The surface in question belongs to a DUF1654 domain-containing protein from Pseudomonas. It is formed by helices, a little strand and adjoining loops, and it mixes aliphatic and aromatic side chains with histidines and glutamates. The binder is a nanobody of 113 residues, with recognition loops CDR1, CDR2 and CDR3.

Target sequence: MEAHSLDRQSAKTYAALTRRIHAAVHSRLAQAEHQVIIRREPHESQSDWDRLIEEIRDAEVVTITPRPDGSAHLAWYVENEL

Starting binder sequence: EVQLVESGGGVVQPGGSLRLSCVASRIPPILSITAWYRQTPGNQRDWLATINYFGNTNYADSVKGRFTVSRDNAKNTVYLQMNSLRPEDTALYYCRDQNLGYWGQGTLVTVSS

In silico complex, binder last:
């Protein structure tokens, strides 16, 4: 596999992964609870997943907790929720 | 600490254009839905537009067709392009992260001859 082909494929798969995780974070339940459990699906690459997790981990207001089954728990605080 | 910083406000004549920027610190774009609001003295902040991570937008009727929101995820920046400005657009403009509830400090737009 050529490096350019892997780069283009990775960009497409990363975009699909981020679309799925964005939808999970902004679901009605996740927004009501300010938390969500996300899990890599079998068709999604581990490298895309790791890249996404590191991007989220850099955020100050989001706590990521790895779970024993390989999923991740995301939790965040919302200003002015009262 | 999380910050949203608006910029690009200023004085412009009616019919003119301005582009506002909202730069987010320490919010990954994938977690954000960004909204623009404006406020005149003595009034509540009015919602203008919303944009999600993928660039999907929604607009208040009062600005639809004149204002365009866009984003650059690499810079964690959201823009508000304001065209055909009118004196009633004079206000303090804020961006807000809808998911996390943070507000920026505001940037002033004045439309007058």
């Amino acid at each position: 596999m050529e490096a350019h082909s892997l780069d283009r494929q990775s960009a497409k798969t990363y975009a699909a992964l981020t679309r799925r995780i964005h939808a999970a974070v902004h679901s009605r339940l996740a927004q009501a609870e300010h938390q969500v459990i996300i899990r890599r699906e079998p068709h999604e690459s581990q490298s895309d997943w790791d890249r996404l997790i590191e991007e989220i981990r850099d955020a100050e207001v989001v706590t990521i907790t790895p779970r024993p089954d390989g999923s991740a728990h995301l939790a965040w605080y919302v200003e002015n929720e009262l | 600490e999380v910050q949203l910083v608006e910029s690009g406000g200023g004085v412009v004549q009616p019919g003119g254009s301005l582009r506002l920027s909202c730069v987010a610190s320490r919010i990954p774009p994938i977690l954000s839905i960004t909204a623009w609001y404006r406020q005149t003295p003595g009034n509540q902040r009015d919602w203008l537009a919303t944009i999600n991570y993928f660039g999907n937008t929604n607009y208040a009727d009062s600005v639809k067709g004149r204002f365009t929101v866009s984003r650059d995820n690499a810079k964690n920046t959201v823009y508000l392009q304001m065209n055909s400005l009118r004196p009633e657009d004079t206000a303090l403009y804020y961006c807000r992260d809808q998911n996390l509830g943070y507000w920026g400090q505001g940037t002033l737009v004045t439309v007058s001859s």

Residues are numbered sequentially along each chain, without an antibody scheme. Every structure and binding effect described here is computed, not measured. The starting design has no reliably modelled position on the target.

The first variant, S32Q in CDR1, is predicted to be about as good a binder as the starting design. Glutamine offers a longer polar side chain than serine, but neither version settles into a definite position, and the substitution is set aside.

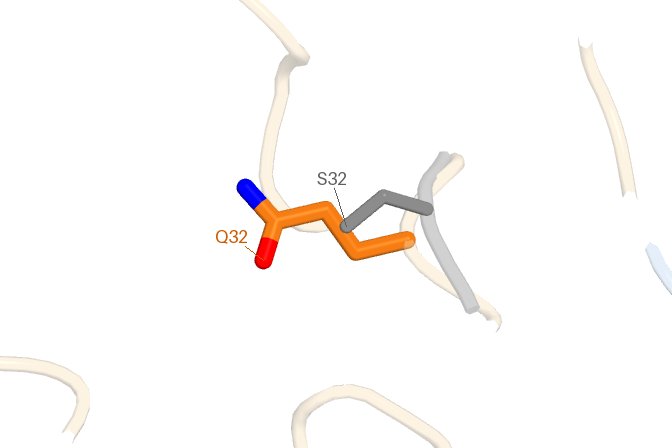
S32Q is shown with no target residue near enough to draw; in these close-ups the old side chain is gray, the new one orange and any target residues blue. Each close-up shows one of several predicted models, with close polar atoms joined by dashes; the text counts only contacts that most of the models share.

N99V appears inconsequential for predicted binding. It exchanges a polar amide in CDR3 for a small hydrophobic branch, yet the binder's placement remains uncertain and the starting design stands.

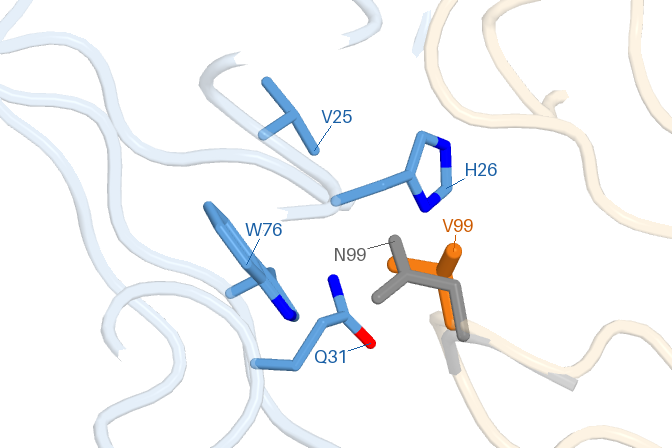
N99V is shown with target residues V25, H26, Q31 and W76.

Consider F54R, which is expected to worsen binding. CDR2 gives up an aromatic ring for a flexible, positively charged chain. The loss of nonpolar surface may matter, although there are no trustworthy contacts to confirm it. Phenylalanine stays.

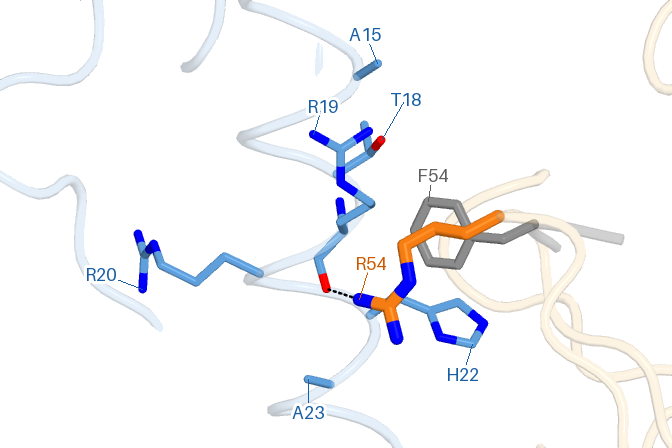
F54R is shown among target residues including T18, R19 and H22.

G101R, in CDR3, is predicted to leave the binder about as able to bind as before. Adding a long cationic side chain where there was none does not produce a well-defined complex, so the starting design remains the best design so far.

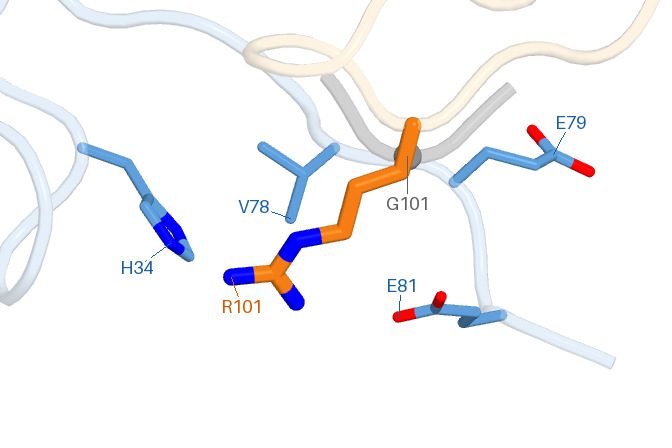
G101R is shown with target residues H34, V78, E79 and E81.

Taken as a whole, the N52D+N99V+G101R variant is predicted to bind more tightly than the starting design. A definite interface now emerges. In CDR2, D52 rests against the target's H22, while in CDR3, V99 meets target H26 and W76, and R101 lies on target V78. A carboxylate is a plausible partner for histidine, and valine suits the faces of aromatic rings. N99V and G101R each make little difference singly, but N52D has no separate test, so its effect cannot be distinguished from cooperation among them. All three are carried forward.

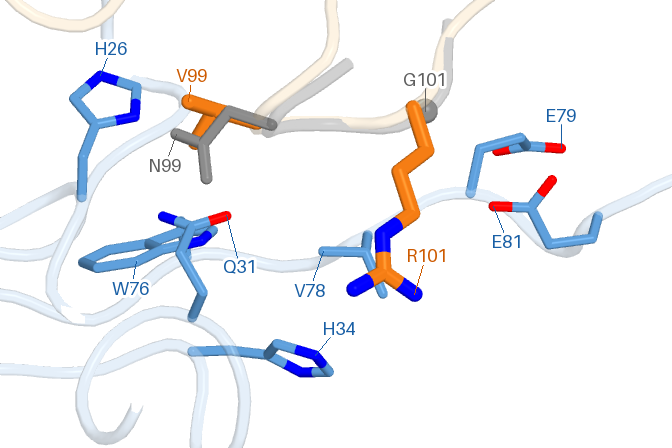
N99V+G101R is shown with target residues including H26, W76, V78 and E81.

With L31N, the modelled interaction is strongly disfavoured relative to the best design so far. This CDR1 leucine touches the target's V25 and I56, and its backbone forms a hydrogen bond to target H26. With asparagine, the binder can no longer be placed reliably. The two side chains are similar in size, which suggests that polarity is poorly tolerated on this aliphatic patch. Leucine is retained.

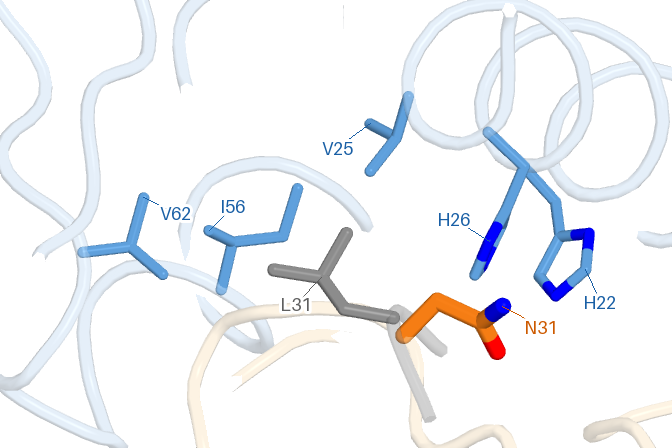
L31N is overlaid on the earlier design's pose, with target residues including V25, H26, I56 and V62.

I33K appears beneficial to predicted binding and is adopted. Isoleucine at this CDR1 position contacts target H22 and H26, whereas lysine keeps only H26. Lysine may lay its methylene groups against the ring while leaving its charge in water, but the contacts alone do not explain the gain.

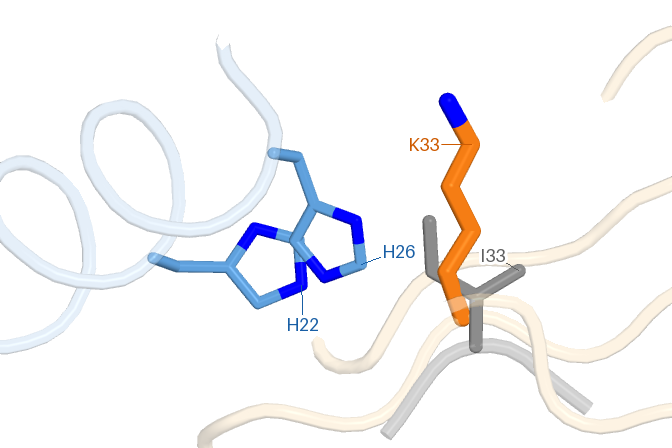
I33K is shown with target residues H22 and H26.

Consider S32Q again, which in this background is computed to improve binding. Serine only grazes the target's H22 and H26, while the glutamine residue makes a backbone hydrogen bond to H22. The benefit may therefore come from how the loop sits more than from the new amide. Q32 joins the best design so far, showing that a substitution without effect in one setting can count in another.

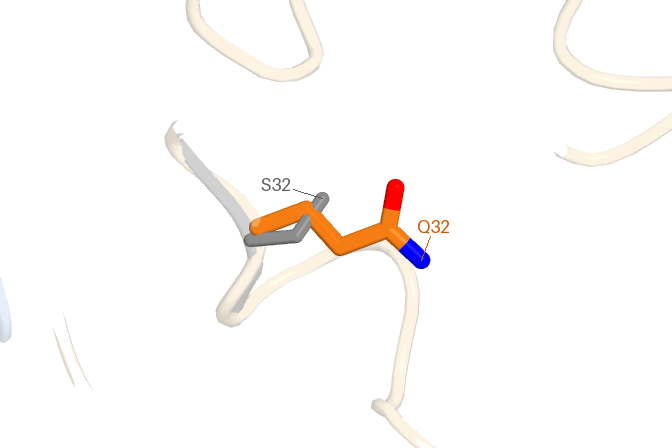
S32Q is shown with no target residue close enough to be included.

L31G is expected to leave the binder far less able to bind. In the best design so far, leucine leans on target V62 and retains its backbone bond to target H26; the glycine variant has no dependable placement. Glycine still has the backbone atoms for that bond, so the likely costs are lost hydrophobic bulk and a looser loop. As with asparagine, the result argues for keeping leucine.

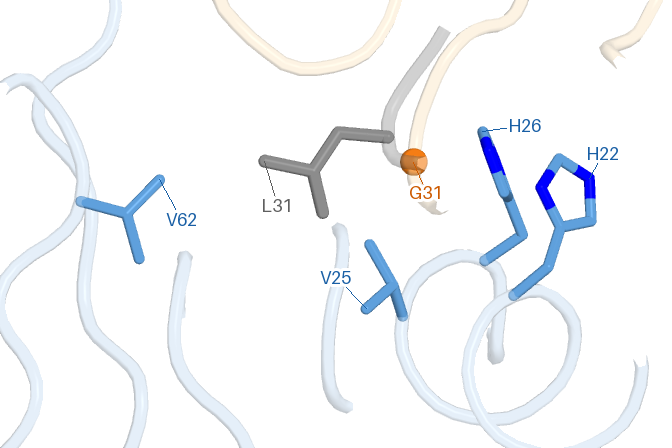
L31G is shown with target residues H22, V25, H26 and V62.

Taken alone, Y53L is predicted to bind about as tightly as the best design so far. The CDR2 tyrosine only brushes target H22. Leucine sits more fully against it, and the binder's P28 gains contact with target I56. These additions bring no evident advantage, and tyrosine stays.

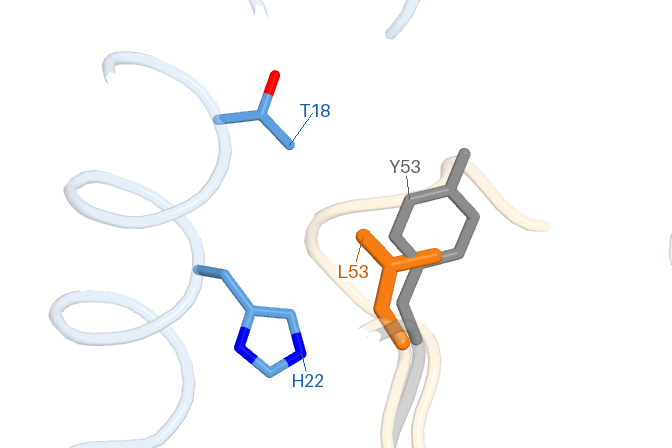
Y53L is shown with target residues T18 and H22.

The R26Q variant is modelled as roughly the equal of the best design so far. This CDR1 arginine skims the target's D58, A59, E60 and V61, and glutamine skims only A59. Despite the nearby acids, arginine forms no salt bridge, which probably explains why its charge is dispensable. The substitution is not taken up.

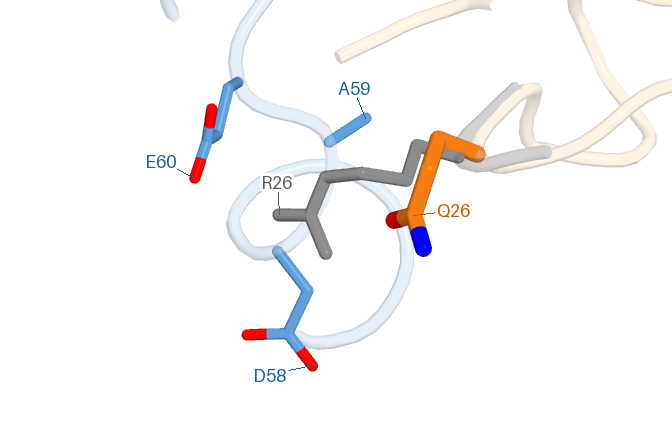
R26Q is shown with target residues D58, A59 and E60.

K33R+R101E+Y102E appears highly detrimental to predicted binding and is discarded. Beforehand, the binder's K33 lies against target H26, R101 contacts target V78 and forms a salt bridge with target E81, and Y102 both touches and hydrogen-bonds to target E79. Afterwards, no convincing arrangement of the complex remains. Repulsion between the new CDR3 glutamates and the target's acidic loop is a reasonable inference, but the loss cannot be assigned to any one substitution.

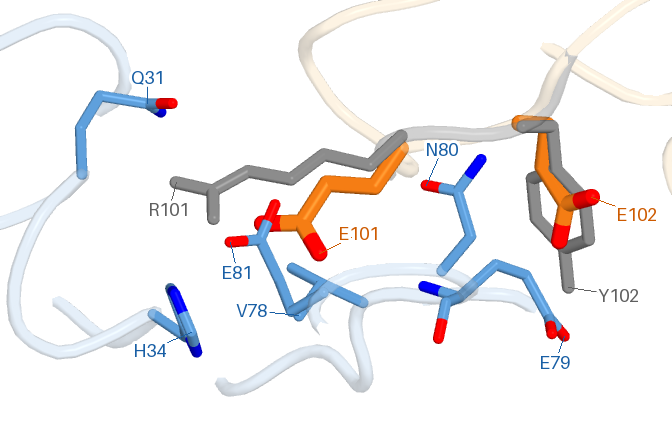
R101E+Y102E is overlaid on the earlier design's pose, with target residues including V78, E79 and E81.

Consider F54S, which is predicted to worsen binding greatly. The CDR2 phenyl ring covers target T18, R19 and H22, whereas serine scarcely reaches R19 and H22. Although the binder's I30 gains contact with target H22, P28 leaves target V61, L31 loses its backbone bond and R101 loses its salt bridge. The ring seems to help seat the whole binder, a reading consistent with the earlier arginine result. F54 is kept.

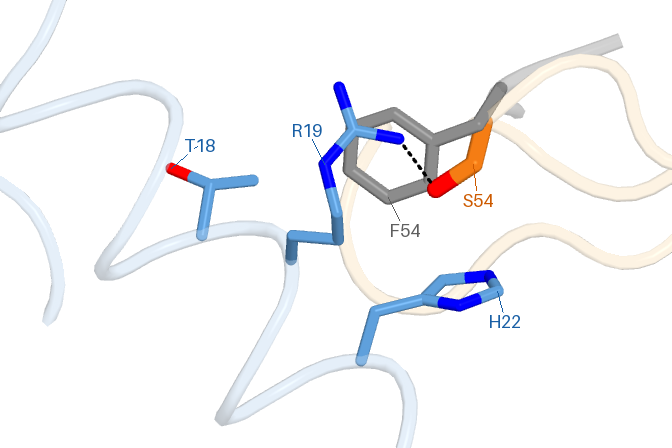
F54S is shown with target residues T18, R19 and H22.

With I30Y, the computed interaction is strongly disfavoured. Isoleucine in CDR1 fits against target T18 and I56. Tyrosine keeps both, reaches target L52 and E55, and forms a hydrogen bond to the backbone of L52. The added contacts do not account for the decline; perhaps the larger ring strains the fit, or its hydroxyl is costly to remove from water. Isoleucine remains.

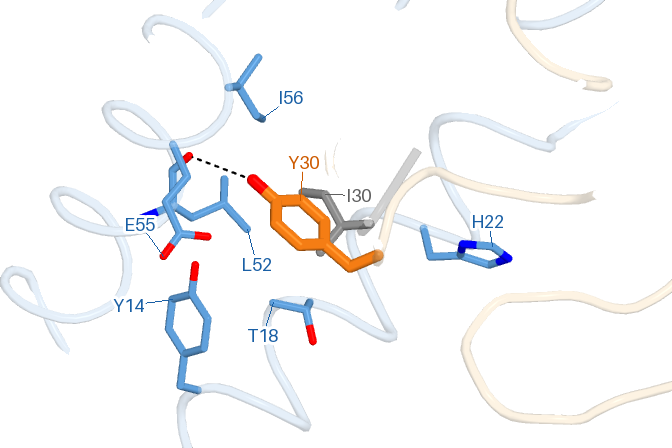
I30Y is shown with target residues including T18, L52, E55 and I56.

F54W is predicted to leave the binder much less able to bind and is also rejected. Tryptophan covers the same target residues as phenylalanine, T18, R19 and H22. The binder's L31 gains contact with target I56, but D52 parts from target H22, possibly displaced by the broader indole. Together with arginine and serine, this suggests a site that favours a nonpolar ring of phenylalanine's size.

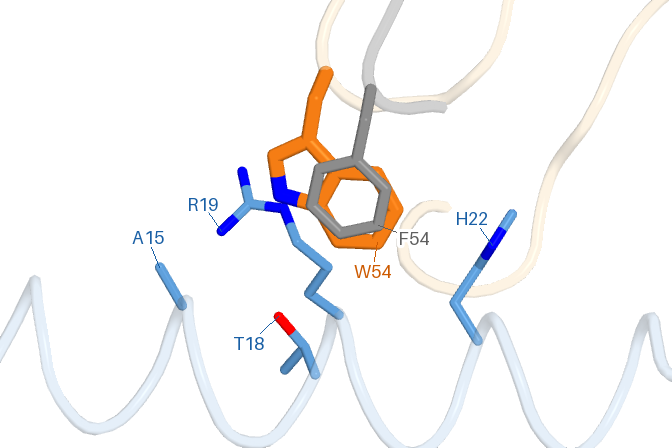
F54W is shown with target residues A15, T18, R19 and H22.

On its own, Q32E is expected to bind about as tightly as the best design so far. Glutamate preserves the backbone hydrogen bond to target H22. The indifference to charge fits the idea that this position acts through its main chain, with either long polar side chain serving. Glutamine is retained.

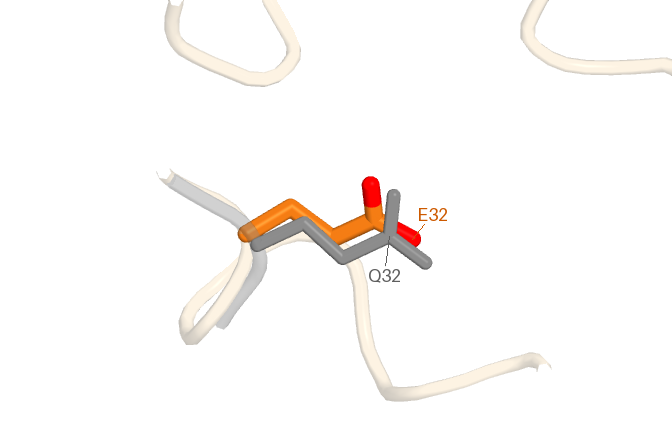
Q32E is shown without target residues, none being near enough to draw.

The R101G variant is predicted to be a better binder than the best design so far. Arginine rests on target V78 and E81 and forms a salt bridge with the latter, while the restored glycine makes only glancing contact with target V78 and E79. Elsewhere, the binder's I30 gains target H22 and P28 loses target V61. These contacts do not clearly explain the improvement. An exposed salt bridge may repay little of the cost of immobilising arginine, which would also fit the neutral result of G101R alone. The reversion is adopted.

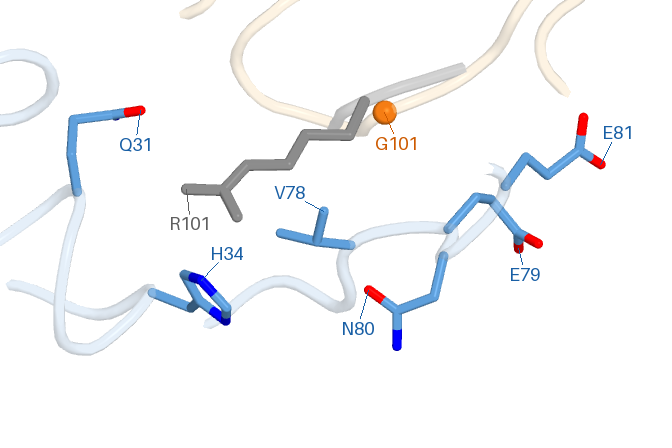
R101G is shown with target residues including V78, E79 and E81.

The best design overall is S32Q+I33K+N52D+N99V. It is predicted to bind far better than the starting design, through a confidently modelled interface.

Final binder sequence: EVQLVESGGGVVQPGGSLRLSCVASRIPPILQKTAWYRQTPGNQRDWLATIDYFGNTNYADSVKGRFTVSRDNAKNTVYLQMNSLRPEDTALYYCRDQVLGYWGQGTLVTVSS

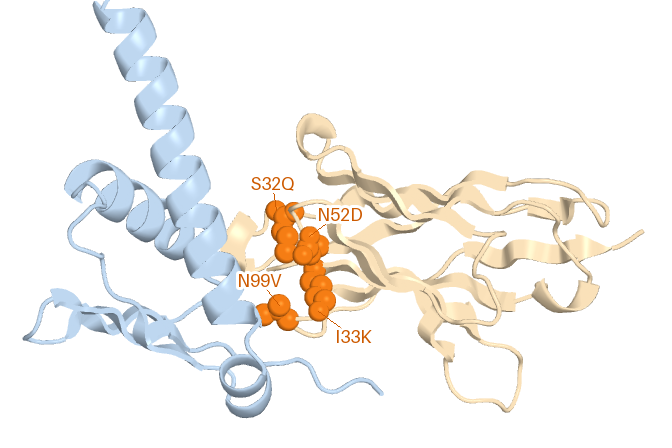
The whole final complex is shown with the target pale blue, the binder pale orange and the side chains that differ from the start as orange spheres.

Against the target's helices, the predictions favour nonpolar binder side chains of closely matched size. These are isoleucine at 30 against target T18, I21, H22 and I56, leucine at 31 against target V62, and phenylalanine at 54 across target T18, R19 and H22. Around the target's histidines, they favour backbone hydrogen bonds from binder positions 31 and 32, with glutamine or glutamate at 32 and lysine at 33. Aspartate at 52, beside target H22, and valine at 99, beside target H26 and W76, are supported as a pair. The binder's P28, P29, L100, Y102 and W103 complete the modelled interface, with L100 bonding backbone to backbone with target E79, though none is tested singly.

Binder positions 26 and 53 tolerate the alternatives tried, and glycine is preferred to arginine at 101 in the final setting. The predictions discourage a polar or absent side chain at 31, tyrosine at 30, and a small, charged or oversized residue at 54. Less certainly, they also discourage acidic CDR3 residues facing the target's E79 and E81. On this surface they favour a close fit of side chain to site, and an extra contact or salt bridge is no assurance of improvement.